# A helical minibinder against UPF0125 protein ASC76_17045

A surface that mixes aromatic rings, charged side chains and exposed backbone poses a problem of compromise: a partner must cover the nonpolar parts without stranding polar groups away from water. The Burkholderiales protein ASC76_17045, of the UPF0125 family, offered such a surface on its strands and loops. The binder was a helical minibinder of 77 residues.

The target sequence, possibly one domain of the protein: MASAEAAAPGLSISVAYSPRAGEVDQVELRLPAGATVADAVQASGLQARHPQAALEALPVGIWGAFCTRDAVLRDRDRVELYRPLRVDPKEARRRRQRAQVTPRR

The starting binder: QSPLEMLEKVLKSKAFKKRKRIIFNLIRKSNSKNKKIAKKAKKKLKKHVKKLFGDDDADDMYESFVNMMDIRVAANQ

Predicted structure:
């Protein structure tokens, strides 16, 4: 059948998000050359699958290296959306220490 | 130092790179449906996290670190 079309040259990209420990939702995409991390996240459809999270606000990375959404993709890049990071560890320790009970008043 | 900066520093460190394979295996085991295996793996993971982040920061960084590892382990399967 002469109607089959060869895909334009492009990028093989994956996008991964872990909504909770031990769970990873990963999507494989074809994107045009020059596509950005933002393009990959939008094209992935992950936001619709995880409406409880604001994926556009999450930290992102490529193969474990943090980057911005403006970063231009290379073939076989793996875009990673990370769950929100905790507030400053020293502040978390202060909160735990303040949980000591005052005996009275 | 922000949690992001602490994570980046550890992930680039020689100490993490030397432990990477062991940590990935423990992450897989910690997600096992067998609760005994998962519990043992989590205990071992906490020891490695203490080595990487130090005793003062380990408990606070554990969840952020595990989150990063879950995504990276999936890529290496």
């Amino acid at each position: 059948m002469a109607s089959a079309e060869a895909a334009a040259p492009g990028l093989s990209i994956s996008v991964a998000y872990s909504p909770r420990a031990g769970e990873v939702d990963q999507v494989e995409l074809r994107l045009p050359a020059g596509a950005t991390v933002a393009d990959a996240v939008q094209a992935s459809g992950l936001q619709a699958r995880h409406p409880q999270a604001a994926l556009e606000a999450l930290p992102v990375g490529i193969w474990g290296a943090f980057c911005t959404r403006d970063a231009v993709l290379r073939d076989r890049d793996r875009v990673e959306l990370y769950r929100p990071l905790r507030v400053d560890p020293k502040e978390a320790r202060r909160r735990r220490q303040r949980a000591q009970v005052t005996p009275r008043r | 130092q922000s949690p992001l900066e602490m994570l980046e520093k550890v992930l680039k460190s020689k100490a993490f790179k030397k432990r990477k394979r062991i940590i990935f295996n423990l992450i897989r085991k910690s997600n096992s449906k067998n609760k005994k295996i998962a519990k043992k793996a989590k205990k071992k993971l906490k020891k490695h996290v203490k080595k990487l982040f130090g005793d003062d920061d380990a408990d606070d960084m554990y969840e952020s670190f595990v989150n990063m590892m879950d995504i990276r382990v999936a890529a290496n399967q």

All structures and effects described here were computed, and none was confirmed by experiment.

In the starting model, binder helix 1 lay against the target's Phe66, Leu85 and Pro89, while helix 4 reached from Gly22 and Val24 to Arg78, Tyr82 and Arg83. Each step mutated the best design so far and was compared with it.

## 1. p.Leu7Tyr

The mutation p.Leu7Tyr, in binder helix 1, was predicted to be deleterious. Leu7 had made no persistent contact with the target, and the tyrosine variant could not be placed reliably. A larger, more polar ring may have disturbed the helix, but the contacts offered no explanation. Leucine was retained.

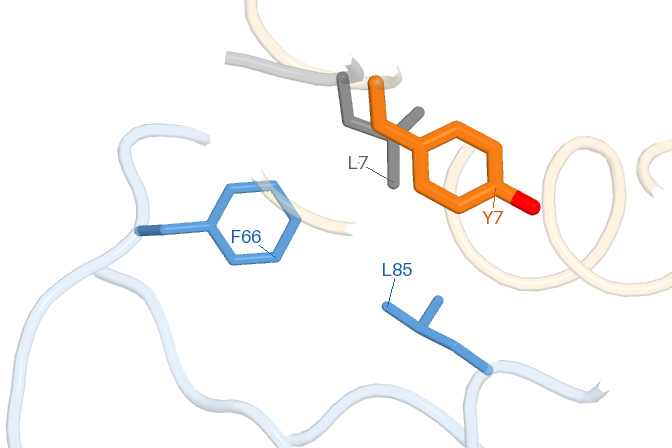
Close-up of p.Leu7Tyr with target Phe66 and Leu85, showing the old side chain in gray, the new one in orange and target residues in blue. In every panel, a dashed line is a polar contact in that particular model; the text follows the consensus of the predictions, so the two can differ.

## 2. p.Asn67Phe

Predicted affinity fell with p.Asn67Phe, in helix 4. The asparagine had rested against the target's Arg83 and formed a hydrogen bond with it; with phenylalanine, the arrangement of the complex became uncertain. A bulky nonpolar ring was probably a poor substitute for a compact amide beside this charged residue, and it was discarded.

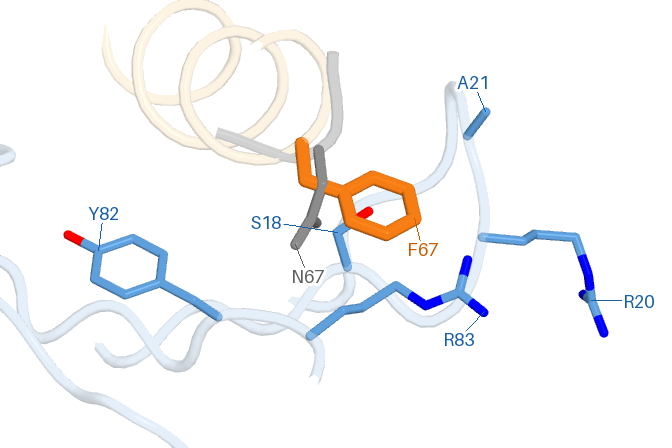
The mutation p.Asn67Phe with target Ser18, Arg20, Ala21, Tyr82 and Arg83.

## 3. p.Ala75Met

Near the end of helix 4, p.Ala75Met brought a predicted loss. Alanine's methyl group had touched the target's Arg78, whereas the methionine variant had no dependable binding geometry. The helix may have approached too closely here to admit a long side chain. Alanine stayed.

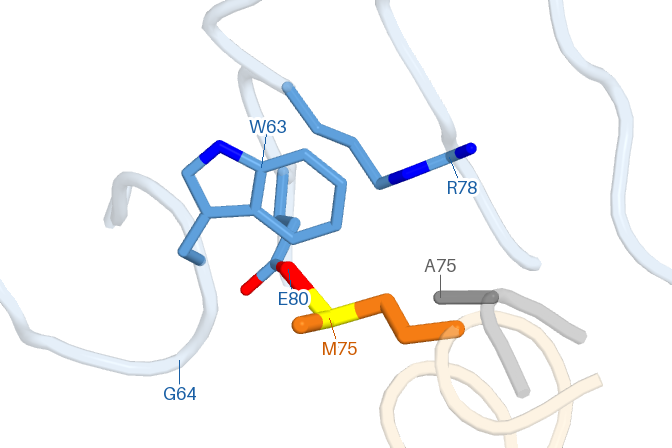
The mutation p.Ala75Met with target Trp63, Gly64, Arg78 and Glu80.

## 4. p.Met68Ala and p.Arg72Tyr

Together, the helix 4 mutations p.Met68Ala and p.Arg72Tyr were expected to hurt. Met68 had lain against the target's Phe66 and Tyr82, while Arg72 had only grazed Trp63, Gly64, Arg78 and Glu80. The double mutant's position was poorly defined. Removing methionine's flexible, nonpolar cover from the aromatic rings was a plausible cause, but the effects could not be separated. Neither mutation was kept.

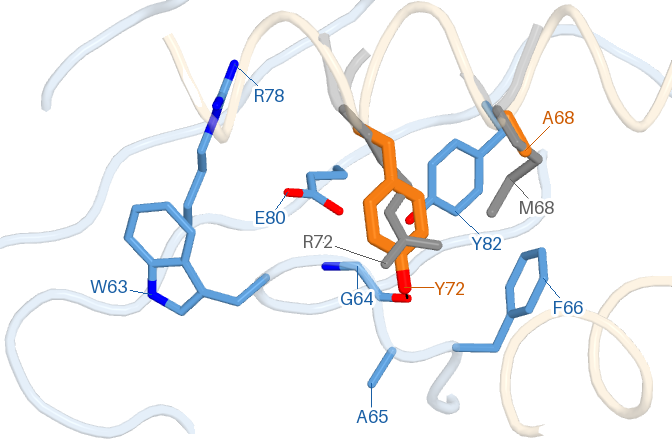
The mutations p.Met68Ala and p.Arg72Tyr with target residues including Trp63, Phe66, Arg78 and Tyr82.

## 5. p.Asp70Lys

The charge reversal p.Asp70Lys, in helix 4, was predicted to destabilize the complex severely. Asp70 had formed a hydrogen bond with the backbone of Gly22 in a target loop, and the lysine variant yielded no trustworthy model of binding. Lysine's ammonium group cannot accept a hydrogen bond, and it may also have been repelled by the nearby target residues Arg20 and Arg83. Aspartate remained.

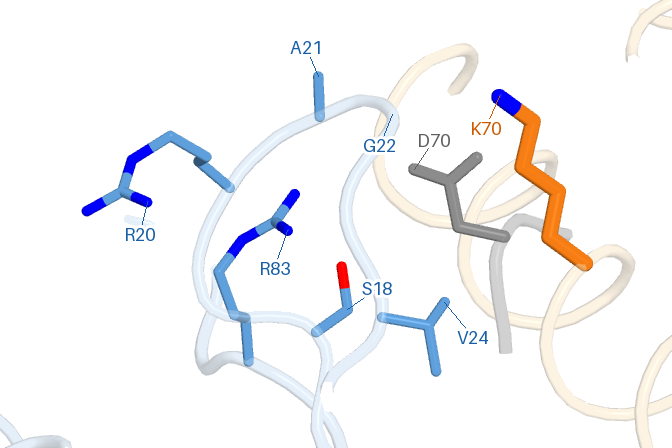
The mutation p.Asp70Lys with target residues including Arg20, Gly22 and Arg83.

## 6. p.Leu4Met

In helix 1, p.Leu4Met was predicted to be neutral. Methionine met the target's Phe66 just as leucine had, suggesting that either nonpolar side chain could cover the ring. The best design so far kept its leucine.

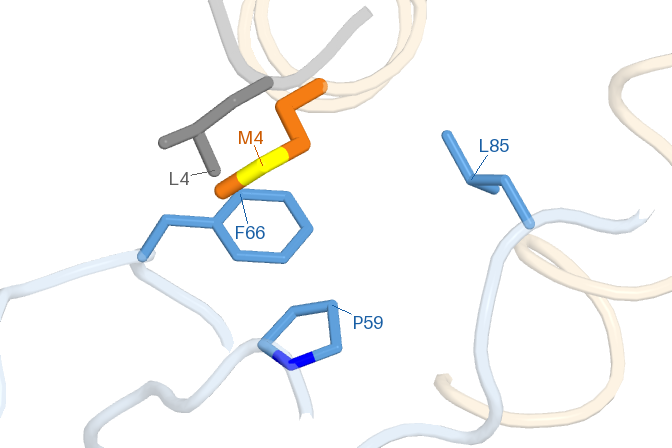
The mutation p.Leu4Met with target Pro59, Phe66 and Leu85.

## 7. p.Leu11Val

Predicted affinity was essentially unchanged by p.Leu11Val, also in helix 1. Both side chains merely brushed the target's Gly64, so shortening this one probably cost little. Elsewhere, binder Asn67 gained a hydrogen bond to target Ser18, and binder Asn31 lost contact with Gly22. Valine was not adopted.

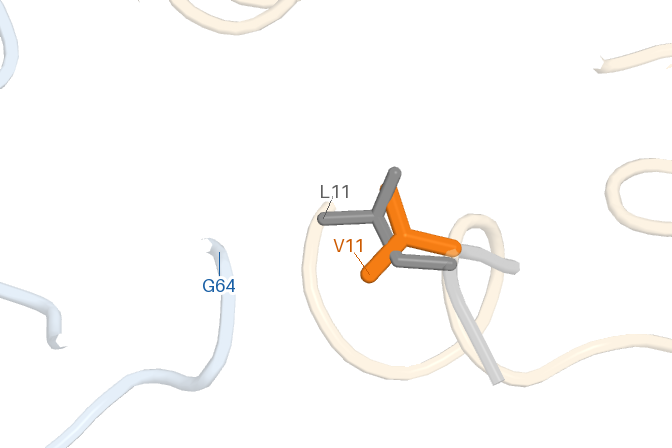
The mutation p.Leu11Val with target Gly64.

## 8. p.Asp70Asn

A large predicted loss followed p.Asp70Asn, in helix 4. Aspartate had bonded to the target's Gly22 backbone, but with asparagine no reliable complex emerged. The amide is nearly the same size and can still accept a hydrogen bond, so this result, like that for lysine, pointed to a need for negative charge. The mutation was dropped.

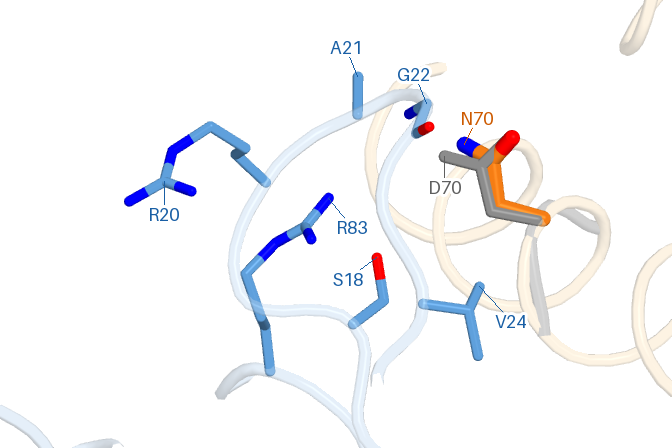
The mutation p.Asp70Asn with target residues including Ser18, Arg20, Gly22 and Arg83.

## 9. p.Asp70Glu

At the same position, p.Asp70Glu was predicted to be beneficial. Glutamate preserved the hydrogen bond to the target's Gly22 backbone and added contact with Ala21. Its extra methylene probably let the carboxylate fit the loop more comfortably while keeping the charge that lysine and asparagine lacked. The predicted gain came even though binder Asn31 lost contact with Gly22 and binder Asn67 lost its hydrogen bond to Arg83. This variant became the best design so far.

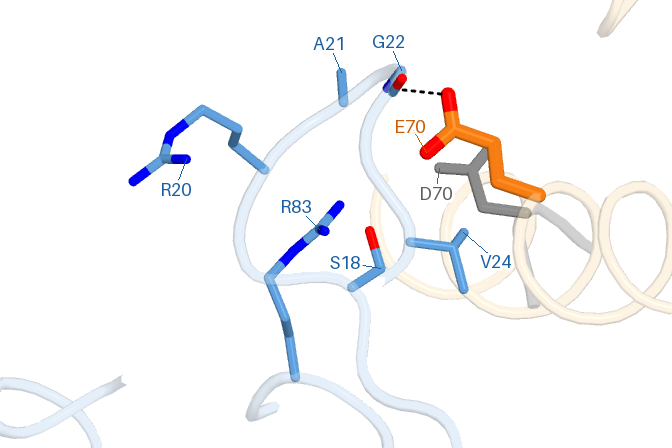
The mutation p.Asp70Glu with target residues including Arg20, Ala21, Gly22 and Val24.

## 10. p.Ile71Val

Trimming a helix 4 side chain with p.Ile71Val left predicted affinity about where it was. Valine kept isoleucine's contacts with target Ser18, Glu80 and Tyr82, retained the backbone hydrogen bond to Arg78, and also touched Ala16. Either branched side chain apparently suited this site.

Elsewhere, binder Asn31 and Asn67 recovered the interactions lost in step 9, and binder Ser64 formed a hydrogen bond with the target's Arg86 backbone. Binder Arg72 gave up one to the Trp63 backbone. These exchanges brought no clear advantage, and isoleucine stayed.

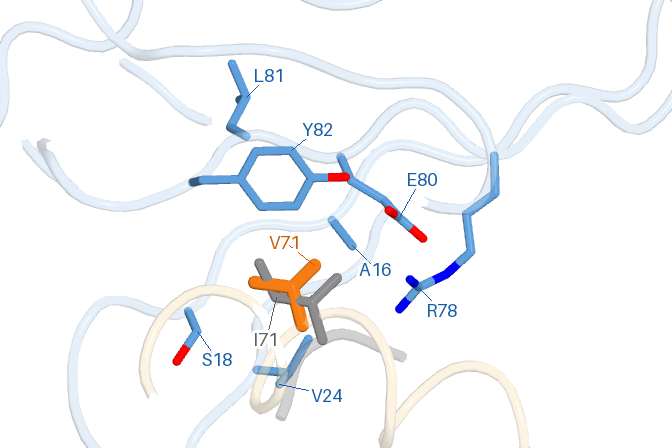
The mutation p.Ile71Val with target residues including Ala16, Ser18, Arg78, Glu80 and Tyr82.

## 11. p.Glu8Met

With p.Glu8Met, in helix 1, predicted affinity fell. Both glutamate and methionine lay against the target's Phe66, so the contacts did not account for the difference. The lost negative charge may have mattered against an arginine-rich target. Glutamate was retained.

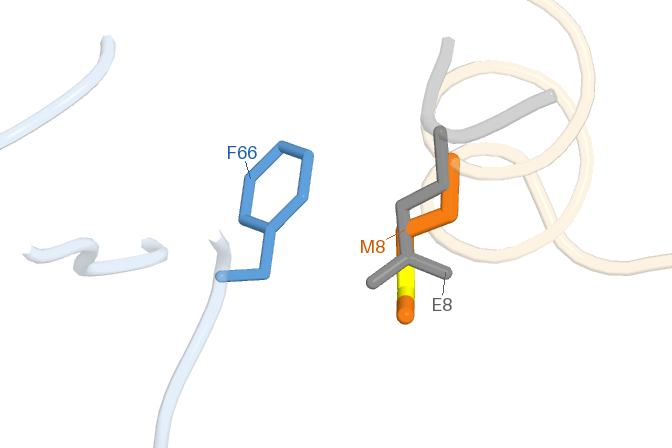
The mutation p.Glu8Met with target Phe66.

## 12. p.Asp56Leu and p.Arg72Tyr

Combining p.Asp56Leu, in a binder loop, with p.Arg72Tyr, in helix 4, was predicted to be strongly deleterious. Asp56 had made only marginal contact with the target's Arg96. Arg72 by then leaned on Trp63 and formed a hydrogen bond with its backbone. The double mutant could not be positioned with confidence, and both mutations were discarded. Tyr72 had now appeared in two unfavorable pairs, which cast suspicion on it without isolating its effect.

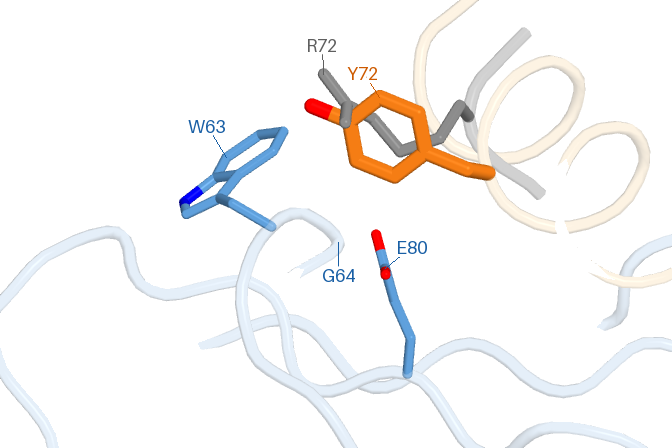
The mutation p.Arg72Tyr with target Trp63, Gly64 and Glu80.

## 13. p.Asn67Leu

The helix 4 mutation p.Asn67Leu was expected to hurt badly. Asn67 still touched the target's Arg83, and leucine left the binding geometry unresolved. Because the hydrogen bond to Arg83 was already absent, its loss could not be the explanation. Together with the phenylalanine result, this suggested a broader preference for a small polar side chain. Asparagine stayed.

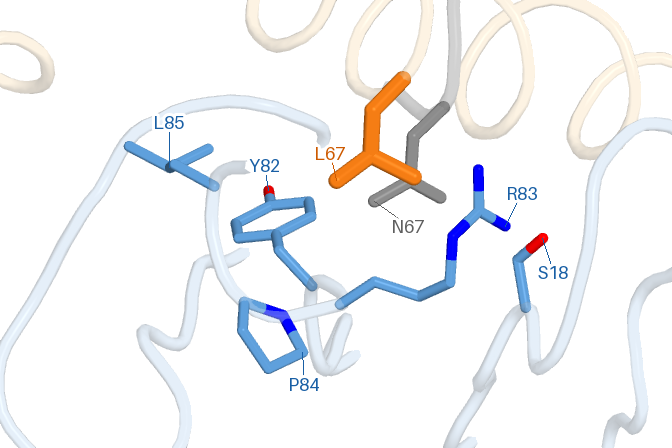
The mutation p.Asn67Leu with target residues including Ser18, Tyr82 and Arg83.

## 14. p.Phe24Leu and p.Lys50Arg

Predicted affinity rose when p.Phe24Leu, in helix 2, was paired with p.Lys50Arg, in helix 3. Neither position touched the target consistently before or after, and binder Arg72 lost its hydrogen bond to the target's Trp63 backbone, so the contacts did not explain the result. An effect on the binder's own fold was possible, but neither mutation could be credited alone. Both were carried forward.

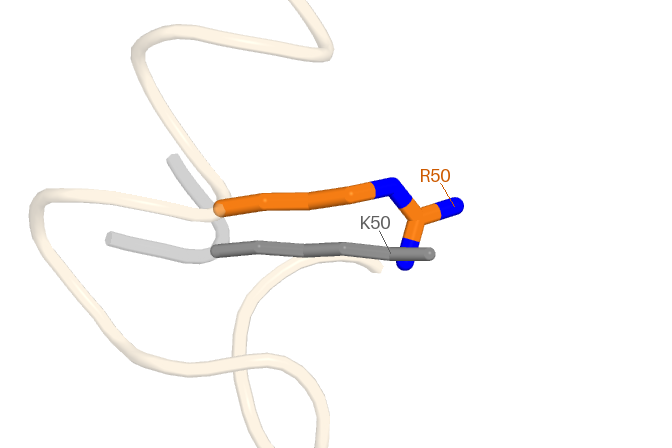
The mutation p.Lys50Arg, with no target residue close enough to be drawn.

## 15. p.Ala75Glu

In helix 4, p.Ala75Glu produced a large predicted loss. Ala75 had been nestled against the target's Trp63 and Arg78, and the glutamate variant had no well-defined placement. A carboxylate might have paired with Arg78, but target Glu80 was also nearby. Since uncharged methionine had been unfavorable too, lack of room was the simplest inference. Alanine was kept.

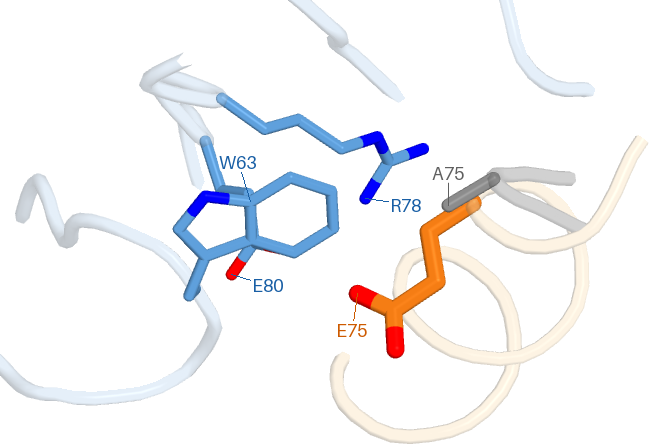
The mutation p.Ala75Glu with target Trp63, Arg78 and Glu80.

## 16. p.Glu70Lys and p.Ala75Arg

Predicted affinity fell sharply with p.Glu70Lys and p.Ala75Arg, both in helix 4. Glu70 had engaged the target's Ala21 and the Gly22 backbone, while Ala75 had met Trp63 and Arg78. No credible arrangement was obtained for the double mutant. Earlier steps had disfavored both lysine at position 70 and long side chains at position 75, so either could have been responsible. Neither was retained.

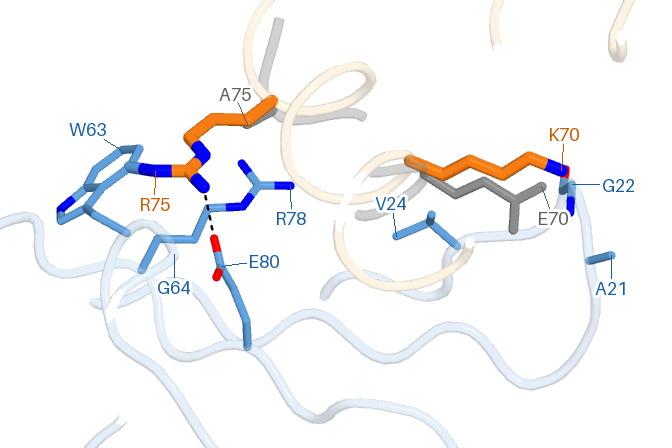
The mutations p.Glu70Lys and p.Ala75Arg with target residues including Ala21, Gly22, Trp63 and Arg78.

## 17. p.Leu4Ile

In helix 1, p.Leu4Ile was predicted to stabilize the complex. Isoleucine touched the target's Phe66 and Leu85, as leucine by then also did, so no new partner explained the effect. Methionine had made no appreciable difference in the starting design, which suggested that isoleucine's branching near the backbone gave a closer fit to this nonpolar patch. The mutation was kept.

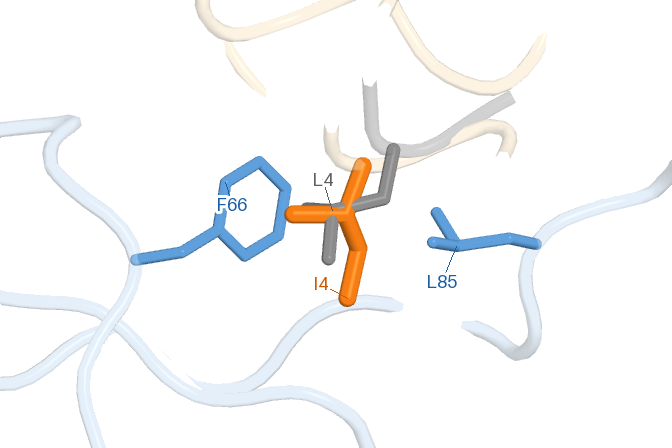
The mutation p.Leu4Ile with target Phe66 and Leu85.

## The resulting design

The best design overall carried p.Leu4Ile, p.Phe24Leu, p.Lys50Arg and p.Asp70Glu. It showed a large predicted gain over the starting binder, and its interface was modelled with confidence.

Its sequence: QSPIEMLEKVLKSKAFKKRKRIILNLIRKSNSKNKKIAKKAKKKLKKHVRKLFGDDDADDMYESFVNMMEIRVAANQ

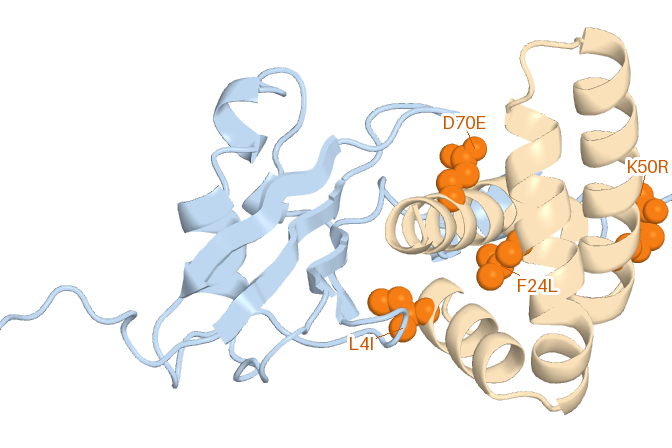
The whole final complex, with the target in pale blue, the binder in pale orange and side chains that differ from the start as orange spheres.

## What the target asked of a binder

The predictions favored nonpolar cover for the target's Phe66, Tyr82 and Leu85, supplied by binder Pro3, Ile4, Leu7 and Met68. Isoleucine was preferred to leucine at position 4, and either isoleucine or valine served at position 71, against target Ser18, Glu80 and Tyr82. More hydrophobicity was not always favored: Glu8 fared better than methionine, even beside Phe66.

The clearest polar preference was for an acid at binder position 70, ideally glutamate, bonded to the target's Gly22 backbone. Asparagine suited position 67 beside Arg83, and alanine suited position 75 against Trp63 and Arg78. In the final model, binder Asp60 and Glu63 also formed salt bridges with target Arg98 and Arg83, respectively, although neither was tested by mutation.

The predictions argued against lysine or asparagine at position 70, large nonpolar residues at 67, long side chains at 75 and tyrosine at 7. Met68 and Arg72 were changed only in unfavorable double mutants, so the evidence for keeping them was more tentative.